Interviewer: How does the starting minibinder sit on its target, a protein from Cannabaceae annotated as parvalbumin?

Target: MGSYLKNQTECVKDNQAQVLWTNDQLAKIFRSHDTNNDGKLSRDELKAAFKYLGSHCSSFRTLRAFNHADGDKDGFIDLSGPELSELVSYAHSCGYKVF

Starting design: MSEYLLKFYEEHPKEFKEMFLEIILLILGQPEPSKEEALEAAKYFFDNDKTLSDKERQEWFEMFEYLYDKFYLNQ

The predicted pose of the binder on its target:
């Protein structure tokens, strides 16, 4: 069903009237997806977070997020260090709108 | 081809395959494209992502073509 979106990639929004998630809100959203409370986000948890934000291609967003934020390349985003800030900065650049 | 993306793929092959298939399905609505169709879909997808620099766009496009060849031409 998503084939008719013309794929304006969900990370690029040019409508200035729309309200975007703030960095603090994004951080809370990502923290809330640490469902096993191990202080890290797995690939599946991160995909779910991007789907929650409205991504139409969460697998690509997840790979991009790891590319930007996973400094030790272990496949997890540490929530207790700079990786969360890098993840949030990337997600903010994607332009997700508040529902 | 970006050495970083190739190494990243080698460490996470399942995730790259999921991404590849998601892009194909999202743009074309079908899972069995010709190479020409797949590359046109990838170009459309990456050209419309404004978070990518020109260099990143080229690197991800090259990775996508590599994945097409790996998944469909070596099978």
């Amino acid at each position: 069903m998503g084939s008719y979106l013309k794929n304006q990639t969900e990370c690029v929004k040019d409508n200035q009237a729309q309200v975007l998630w703030t960095n603090d809100q994004l951080a809370k959203i990502f923290r809330s997806h640490d469902t096993n409370n191990d202080g890290k986000l797995s690939r599946d948890e991160l995909k779910a977070a991007f789907k929650y934000l409205g991504s139409h291609c969460s697998s690509f967003r997840t790979l991009r997020a790891f590319n930007h934020a996973d400094g030790d390349k272990d496949g997890f985003i540490d929530l207790s260090g700079p990786e969360l800030s890098e993840l949030v900065s990337y997600a903010h650049s994607c332009g997700y709108k508040v529902f | 081809m970006s050495e970083y993306l190739l190494k990243f793929y080698e460490e996470h092959p399942k995730e790259f395959k999921e991404m590849f298939l998601e892009i194909i399905l999202l743009i074309l609505g079908q899972p069995e494209p010709s190479k020409e169709e797949a590359l046109e879909a990838a170009k459309y997808f990456f050209d419309n992502d404004k978070t990518l620099s020109d260099k990143e766009r080229q690197e991800w496009f090259e990775m996508f073509e590599y994945l097409y060849d790996k998944f469909y031409l070596n099978q």

Designer: Its helices and loops cover a mostly helical patch. Binder Met19, Phe45, Phe46 and Trp60 pack against target Phe60, while binder acids pair with target Arg43, Lys47, Arg61 and Arg64. Every structure, gain, loss and neutral effect here is a computational estimate, not a measurement.

Interviewer: With that as the template, is there any predicted binding penalty from the binder substitutions E22L and F45Q?

Designer: Yes, a large one, with no reliable pose. Leucine cannot reproduce Glu22's hydrogen bonds to target Ser58 and Ser59, and glutamine removes the ring lying against target Cys57 and Phe60. Either loss could matter.

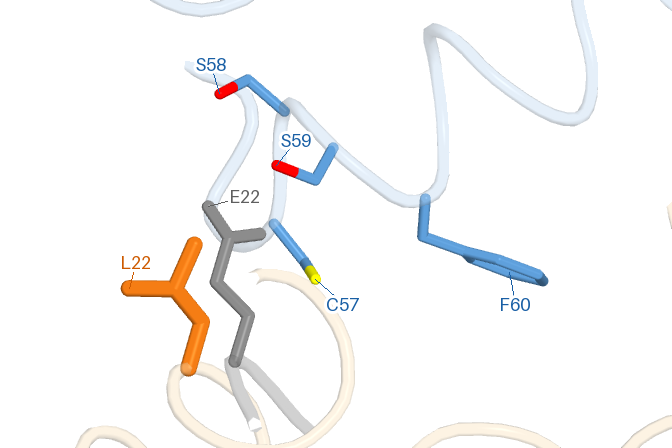
E22L near target Cys57, Ser58, Ser59 and Phe60, with the old side chain gray, the new one orange and target residues blue. In every panel, a dashed line is a polar contact in that particular model; a bond that most other predictions lack is treated as absent in the text.

Interviewer: Is predicted binding gained or reduced with Y44A, F45V and L52H?

Designer: Greatly reduced, leaving no dependable placement. Binder Tyr44 only grazes the target, but Phe45 and Leu52 both cover target Phe60. Shrinking one and making the other polar plausibly erodes that cover.

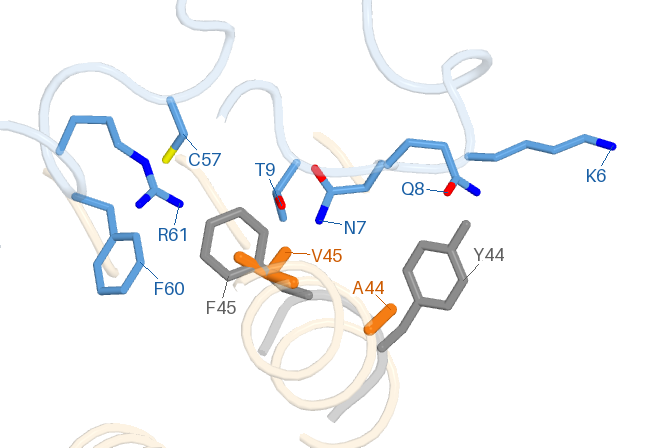
F45V and Y44A, laid onto the template's pose, near target Gln8, Cys57 and Phe60.

Interviewer: Is the F16Y, F45I mutant predicted to strengthen or weaken binding?

Designer: To weaken it. Tyr16 keeps the packing on target Leu63. Ile45 still meets target Cys57 but, like binder Leu52, loses target Phe60. That suggests the ring at 45 matters, though neither substitution is isolated.

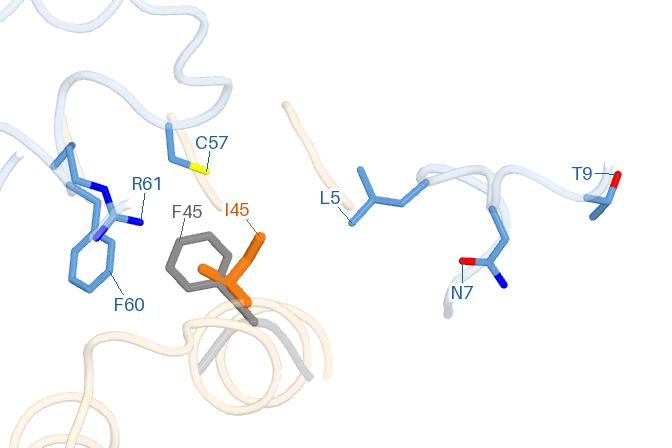
F45I beside target Cys57, Phe60 and Arg61.

Interviewer: Any predicted penalty from E15H?

Designer: None, and no bonus either. Histidine gives up the salt bridge to target Arg43 but adds packing on target Ser59, Thr62 and Leu63 and a hydrogen bond to Ser59's backbone. The trade seems even, and the template keeps Glu15.

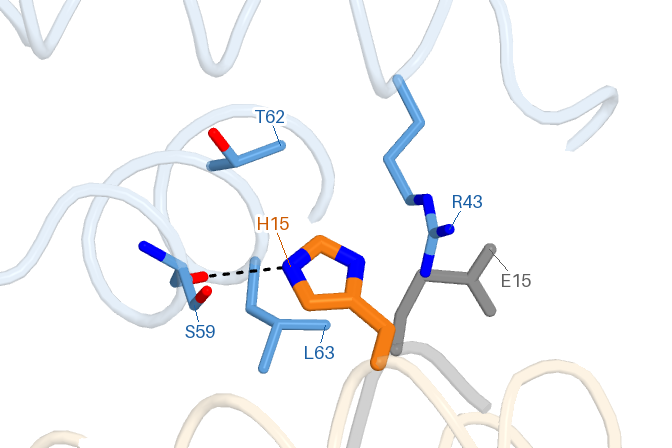
E15H among target Arg43, Ser59, Thr62 and Leu63.

Interviewer: Do E22R and L26K gain or reduce modelled binding?

Designer: They reduce it. The pose shifts and both new side chains hydrogen-bond to target His56, but Glu22's bonds to target Ser58 and Ser59 disappear. A carboxylate accepts hydrogen bonds from backbone amides, a job arginine probably cannot take over.

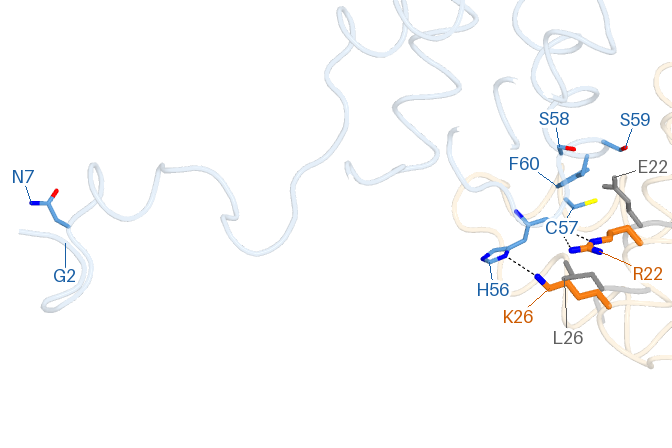
E22R and L26K near target His56, Cys57, Ser58 and Ser59.

Interviewer: Is F45Q alone predicted to strengthen or weaken binding?

Designer: To weaken it. Where phenylalanine packs on target Cys57 and Phe60, glutamine merely brushes them. The pose shifts, and binder Leu52 also leaves Phe60. This isolates position 45, where a large nonpolar ring appears preferable to a flexible amide.

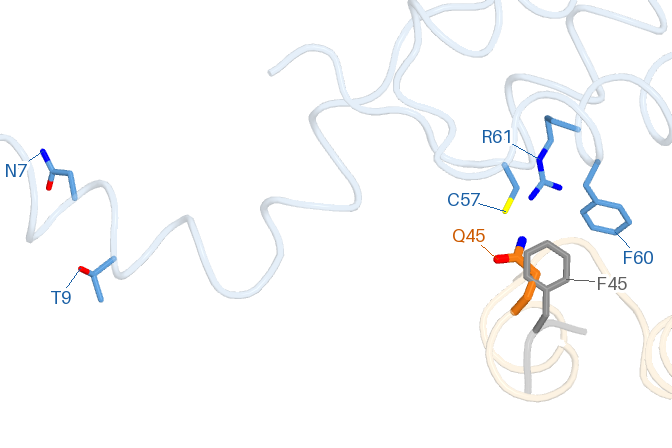
F45Q near target Cys57, Phe60 and Arg61.

Interviewer: Does D49N carry a predicted penalty?

Designer: Yes, a heavy one, and the binder finds no convincing pose. Asp49, in a binder loop, forms a salt bridge with target Arg61. Asparagine is nearly the same shape but neutral, which points to the charge.

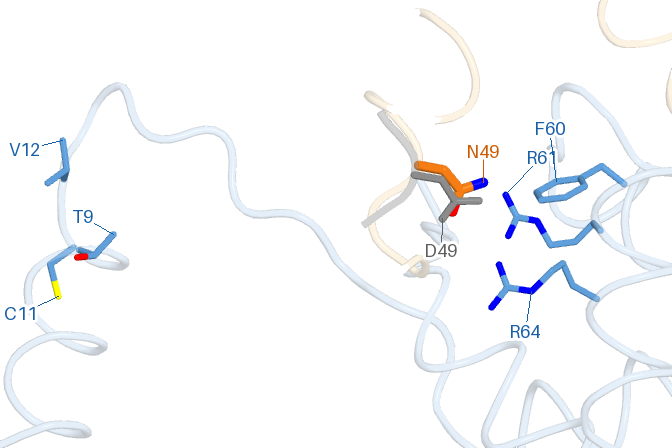
D49N near target Phe60, Arg61 and Arg64.

Interviewer: And is predicted binding gained or reduced with D49Q?

Designer: Sharply reduced, again without a trustworthy pose. Glutamine reaches farther but is also neutral, so extra length apparently cannot replace the ionic pairing with target Arg61.

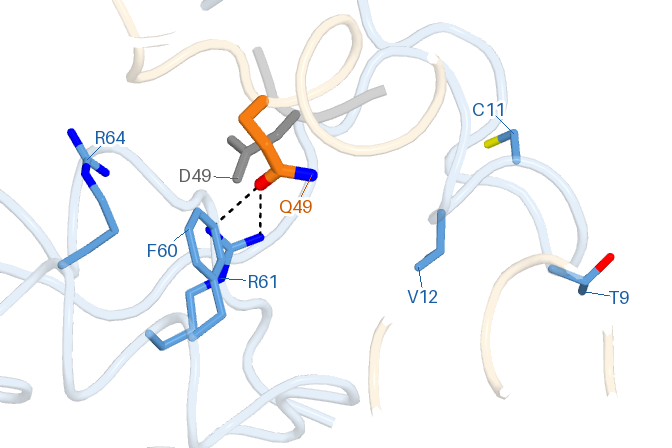
D49Q near target Phe60, Arg61 and Arg64.

Interviewer: Should we expect L26Y to strengthen or weaken binding?

Designer: To strengthen it. Leu26 touches only target His56; tyrosine's broader ring also reaches target Cys57, plausibly covering that loop better. As the pose shifts, binder Glu22 gains a hydrogen bond to target Phe60's backbone, though binder Leu52 loses its packing on Phe60. This becomes the template.

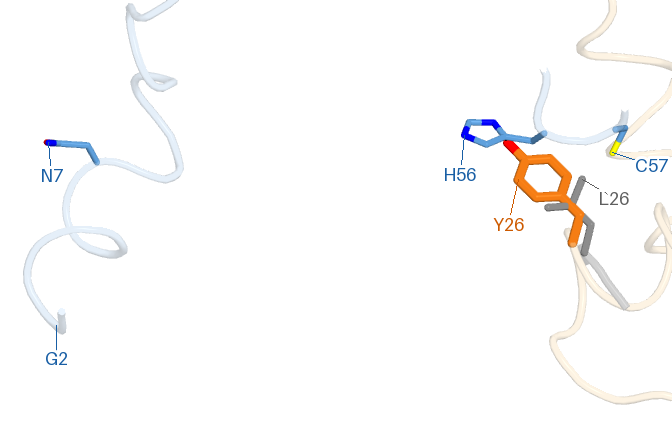
L26Y beside target His56 and Cys57.

Interviewer: Any modelled penalty from L52E?

Designer: Yes. Glutamate keeps leucine's packing on target Arg64 and adds a salt bridge, but binder Thr51 loses a hydrogen bond to that arginine. Binder Glu56 already pairs with it, so another acid may just compete.

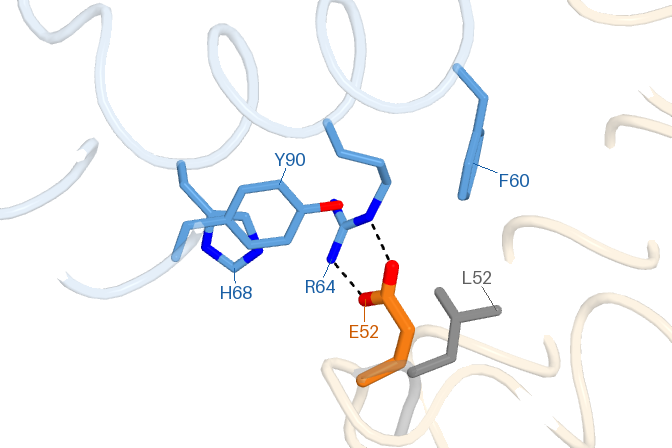
L52E near target Phe60 and Arg64.

Interviewer: Is predicted binding gained or reduced with M19E, D49E and E56D?

Designer: Much reduced, with no settled pose. Glu19 puts charge where methionine packs on target Ser59, Phe60 and Leu63, which is probably costly. The other substitutions alter the reach of the acids pairing with target Arg61 and Arg64, so the blame cannot be divided.

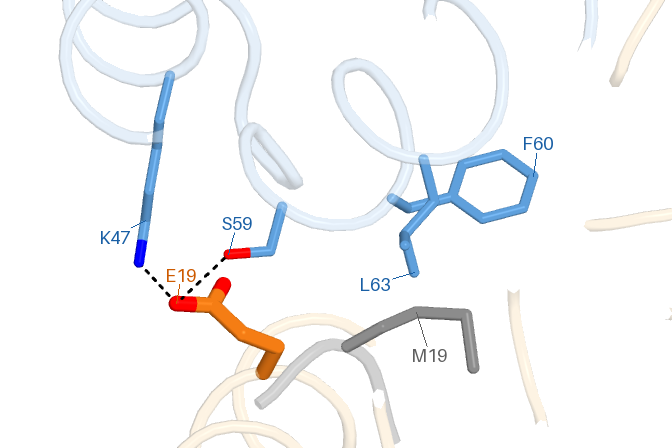
M19E near target Ser59, Phe60 and Leu63.

Interviewer: Is the E15R, E18W, D49E mutant predicted to bind more strongly or more weakly?

Designer: Far more weakly, with no credible placement. The acids facing target Arg43 and Lys47 become a positive charge and a bulky ring, while the one facing target Arg61 lengthens. Repulsion, crowding and altered reach could all contribute.

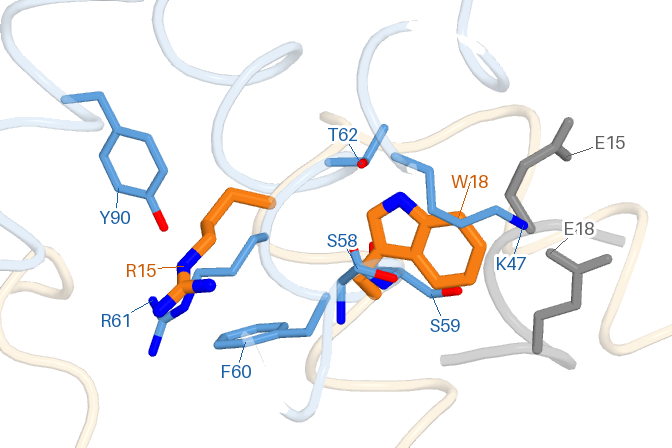
E18W and E15R, laid onto the template's pose, near target Lys47, Ser59 and Thr62.

Interviewer: Any predicted penalty from Y9F and K50P?

Designer: None; it's a bonus. Neither position holds a steady contact in the template, but Phe9 now packs on target Leu63 and Pro50 on target Cys11. The pose shifts, and binder Glu15 gains a salt bridge to target Lys47. Proline may also stiffen the loop carrying binder Asp49, though neither substitution can claim the credit. Both enter the template.

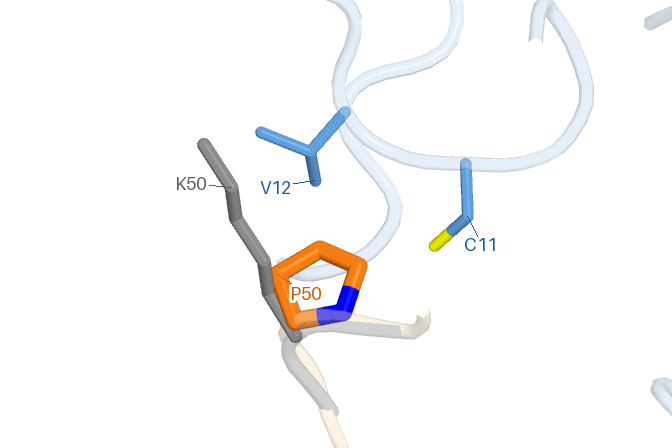
K50P beside target Cys11 and Val12, with the old binder laid onto the new pose.

Interviewer: Do E37T and T51Y gain or reduce computed binding?

Designer: They reduce it greatly. Position 37 has no steady target contact either way. Tyr51 keeps the backbone hydrogen bond to target Arg64, but loses threonine's side-chain bond there and trades packing on target Tyr90 and Cys94 for Ser93. The site seems to suit a small hydroxyl side chain, although an indirect effect of E37T remains possible.

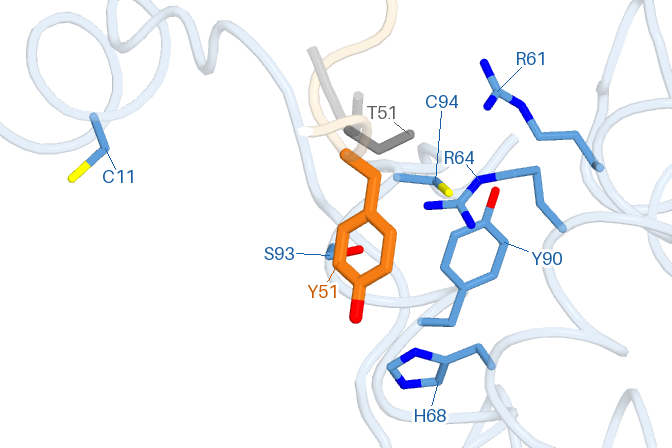
T51Y near target Arg64, Tyr90, Ser93 and Cys94.

Interviewer: Are F8E, E10K and K14E predicted to strengthen or weaken binding?

Designer: To strengthen it, and this becomes the template. None of the new side chains steadily touches the target, and Phe8's packing on target Arg43 and Leu63 goes, as does Phe9's on Leu63. Meanwhile binder Tyr4 regains target Asn67 and binder His12 settles against Arg43. The contacts don't clearly explain the gain; added negative charge may suit this basic surface.

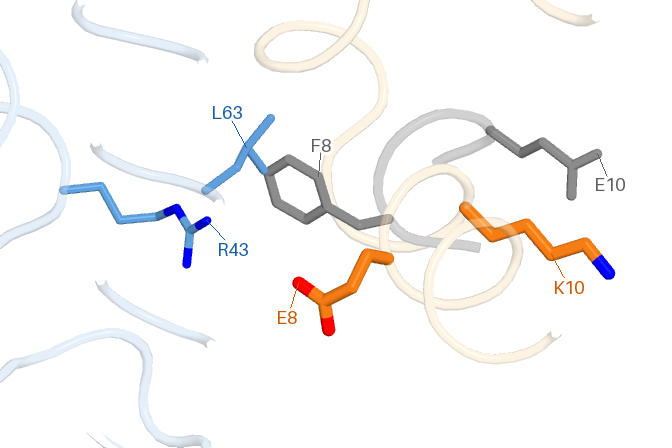
F8E and E10K, with target Arg43 and Leu63.

Interviewer: Is any penalty expected from F16M, E22K and L28F?

Designer: Yes, a large one. Met16 still packs on target Leu63, and position 28 stays clear of the target. Lys22 loses the hydrogen bonds to target Ser58 and Ser59, and binder Tyr26 slips off target Cys57. Position 22 is the likeliest cause, though it never changes alone.

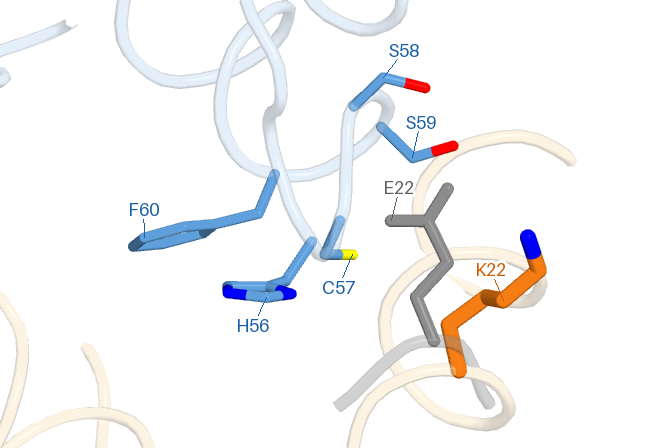
E22K near target Cys57, Ser58 and Ser59.

Interviewer: Is predicted binding gained or reduced with Y4H, E15D and D49R?

Designer: Steeply reduced, with no reliable pose. Arg49 sets a positive charge opposite target Arg61, a likely problem given the earlier results there. Shortening the acid that bridges target Arg43 and Lys47, or replacing the tyrosine on target Asn67, may add to it.

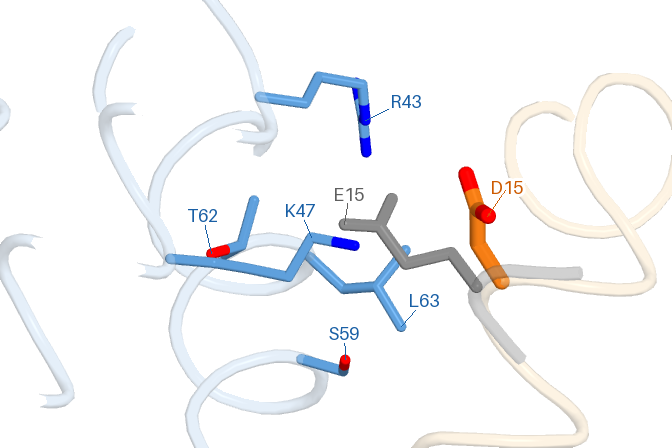
E15D, laid onto the template's pose, near target Arg43, Lys47 and Leu63.

Interviewer: Which design comes out best overall?

Designer: The template carrying F8E, Y9F, E10K, K14E, L26Y and K50P. It is predicted to bind far better than the start, with a confidently modelled interface.

Final design: MSEYLLKEFKEHPEEFKEMFLEIILYILGQPEPSKEEALEAAKYFFDNDPTLSDKERQEWFEMFEYLYDKFYLNQ

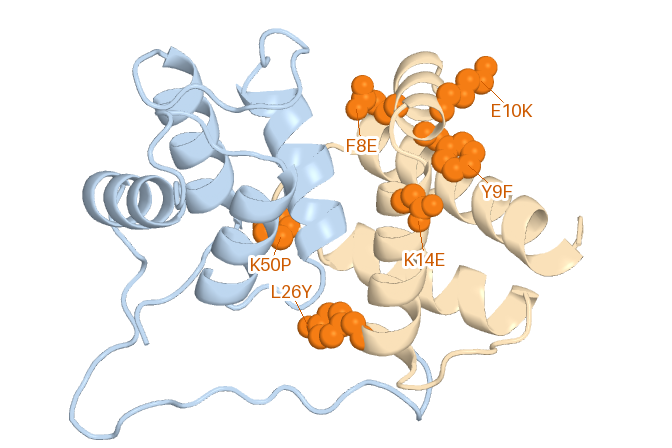
The whole final complex, with the target pale blue, the binder pale orange and side chains that differ from the start as orange spheres.

Interviewer: So what does this target want from a binder?

Designer: The predictions favor nonpolar cover over target Phe60 and Leu63, supplied by binder Phe16, Met19, Phe45, Phe46 and Trp60, plus an aromatic ring at binder 26 against target His56 and Cys57.

Around that, they favor well-placed acids: binder Asp49 for target Arg61, Glu56 for Arg64, Glu15 and Glu18 for Arg43 and Lys47, and Glu22 accepting hydrogen bonds from target Ser58 and Ser59. Binder 15 tolerates histidine. Near target Arg64, they favor a small hydroxyl side chain at binder 51 and leucine at 52.

They argue against neutralizing binder 49, replacing the ring at 45 with an amide, or adding an acid at 52. Less certainly, since these come only in combinations, they disfavor positive charge at 22, an acid at 19 and bulk at 51.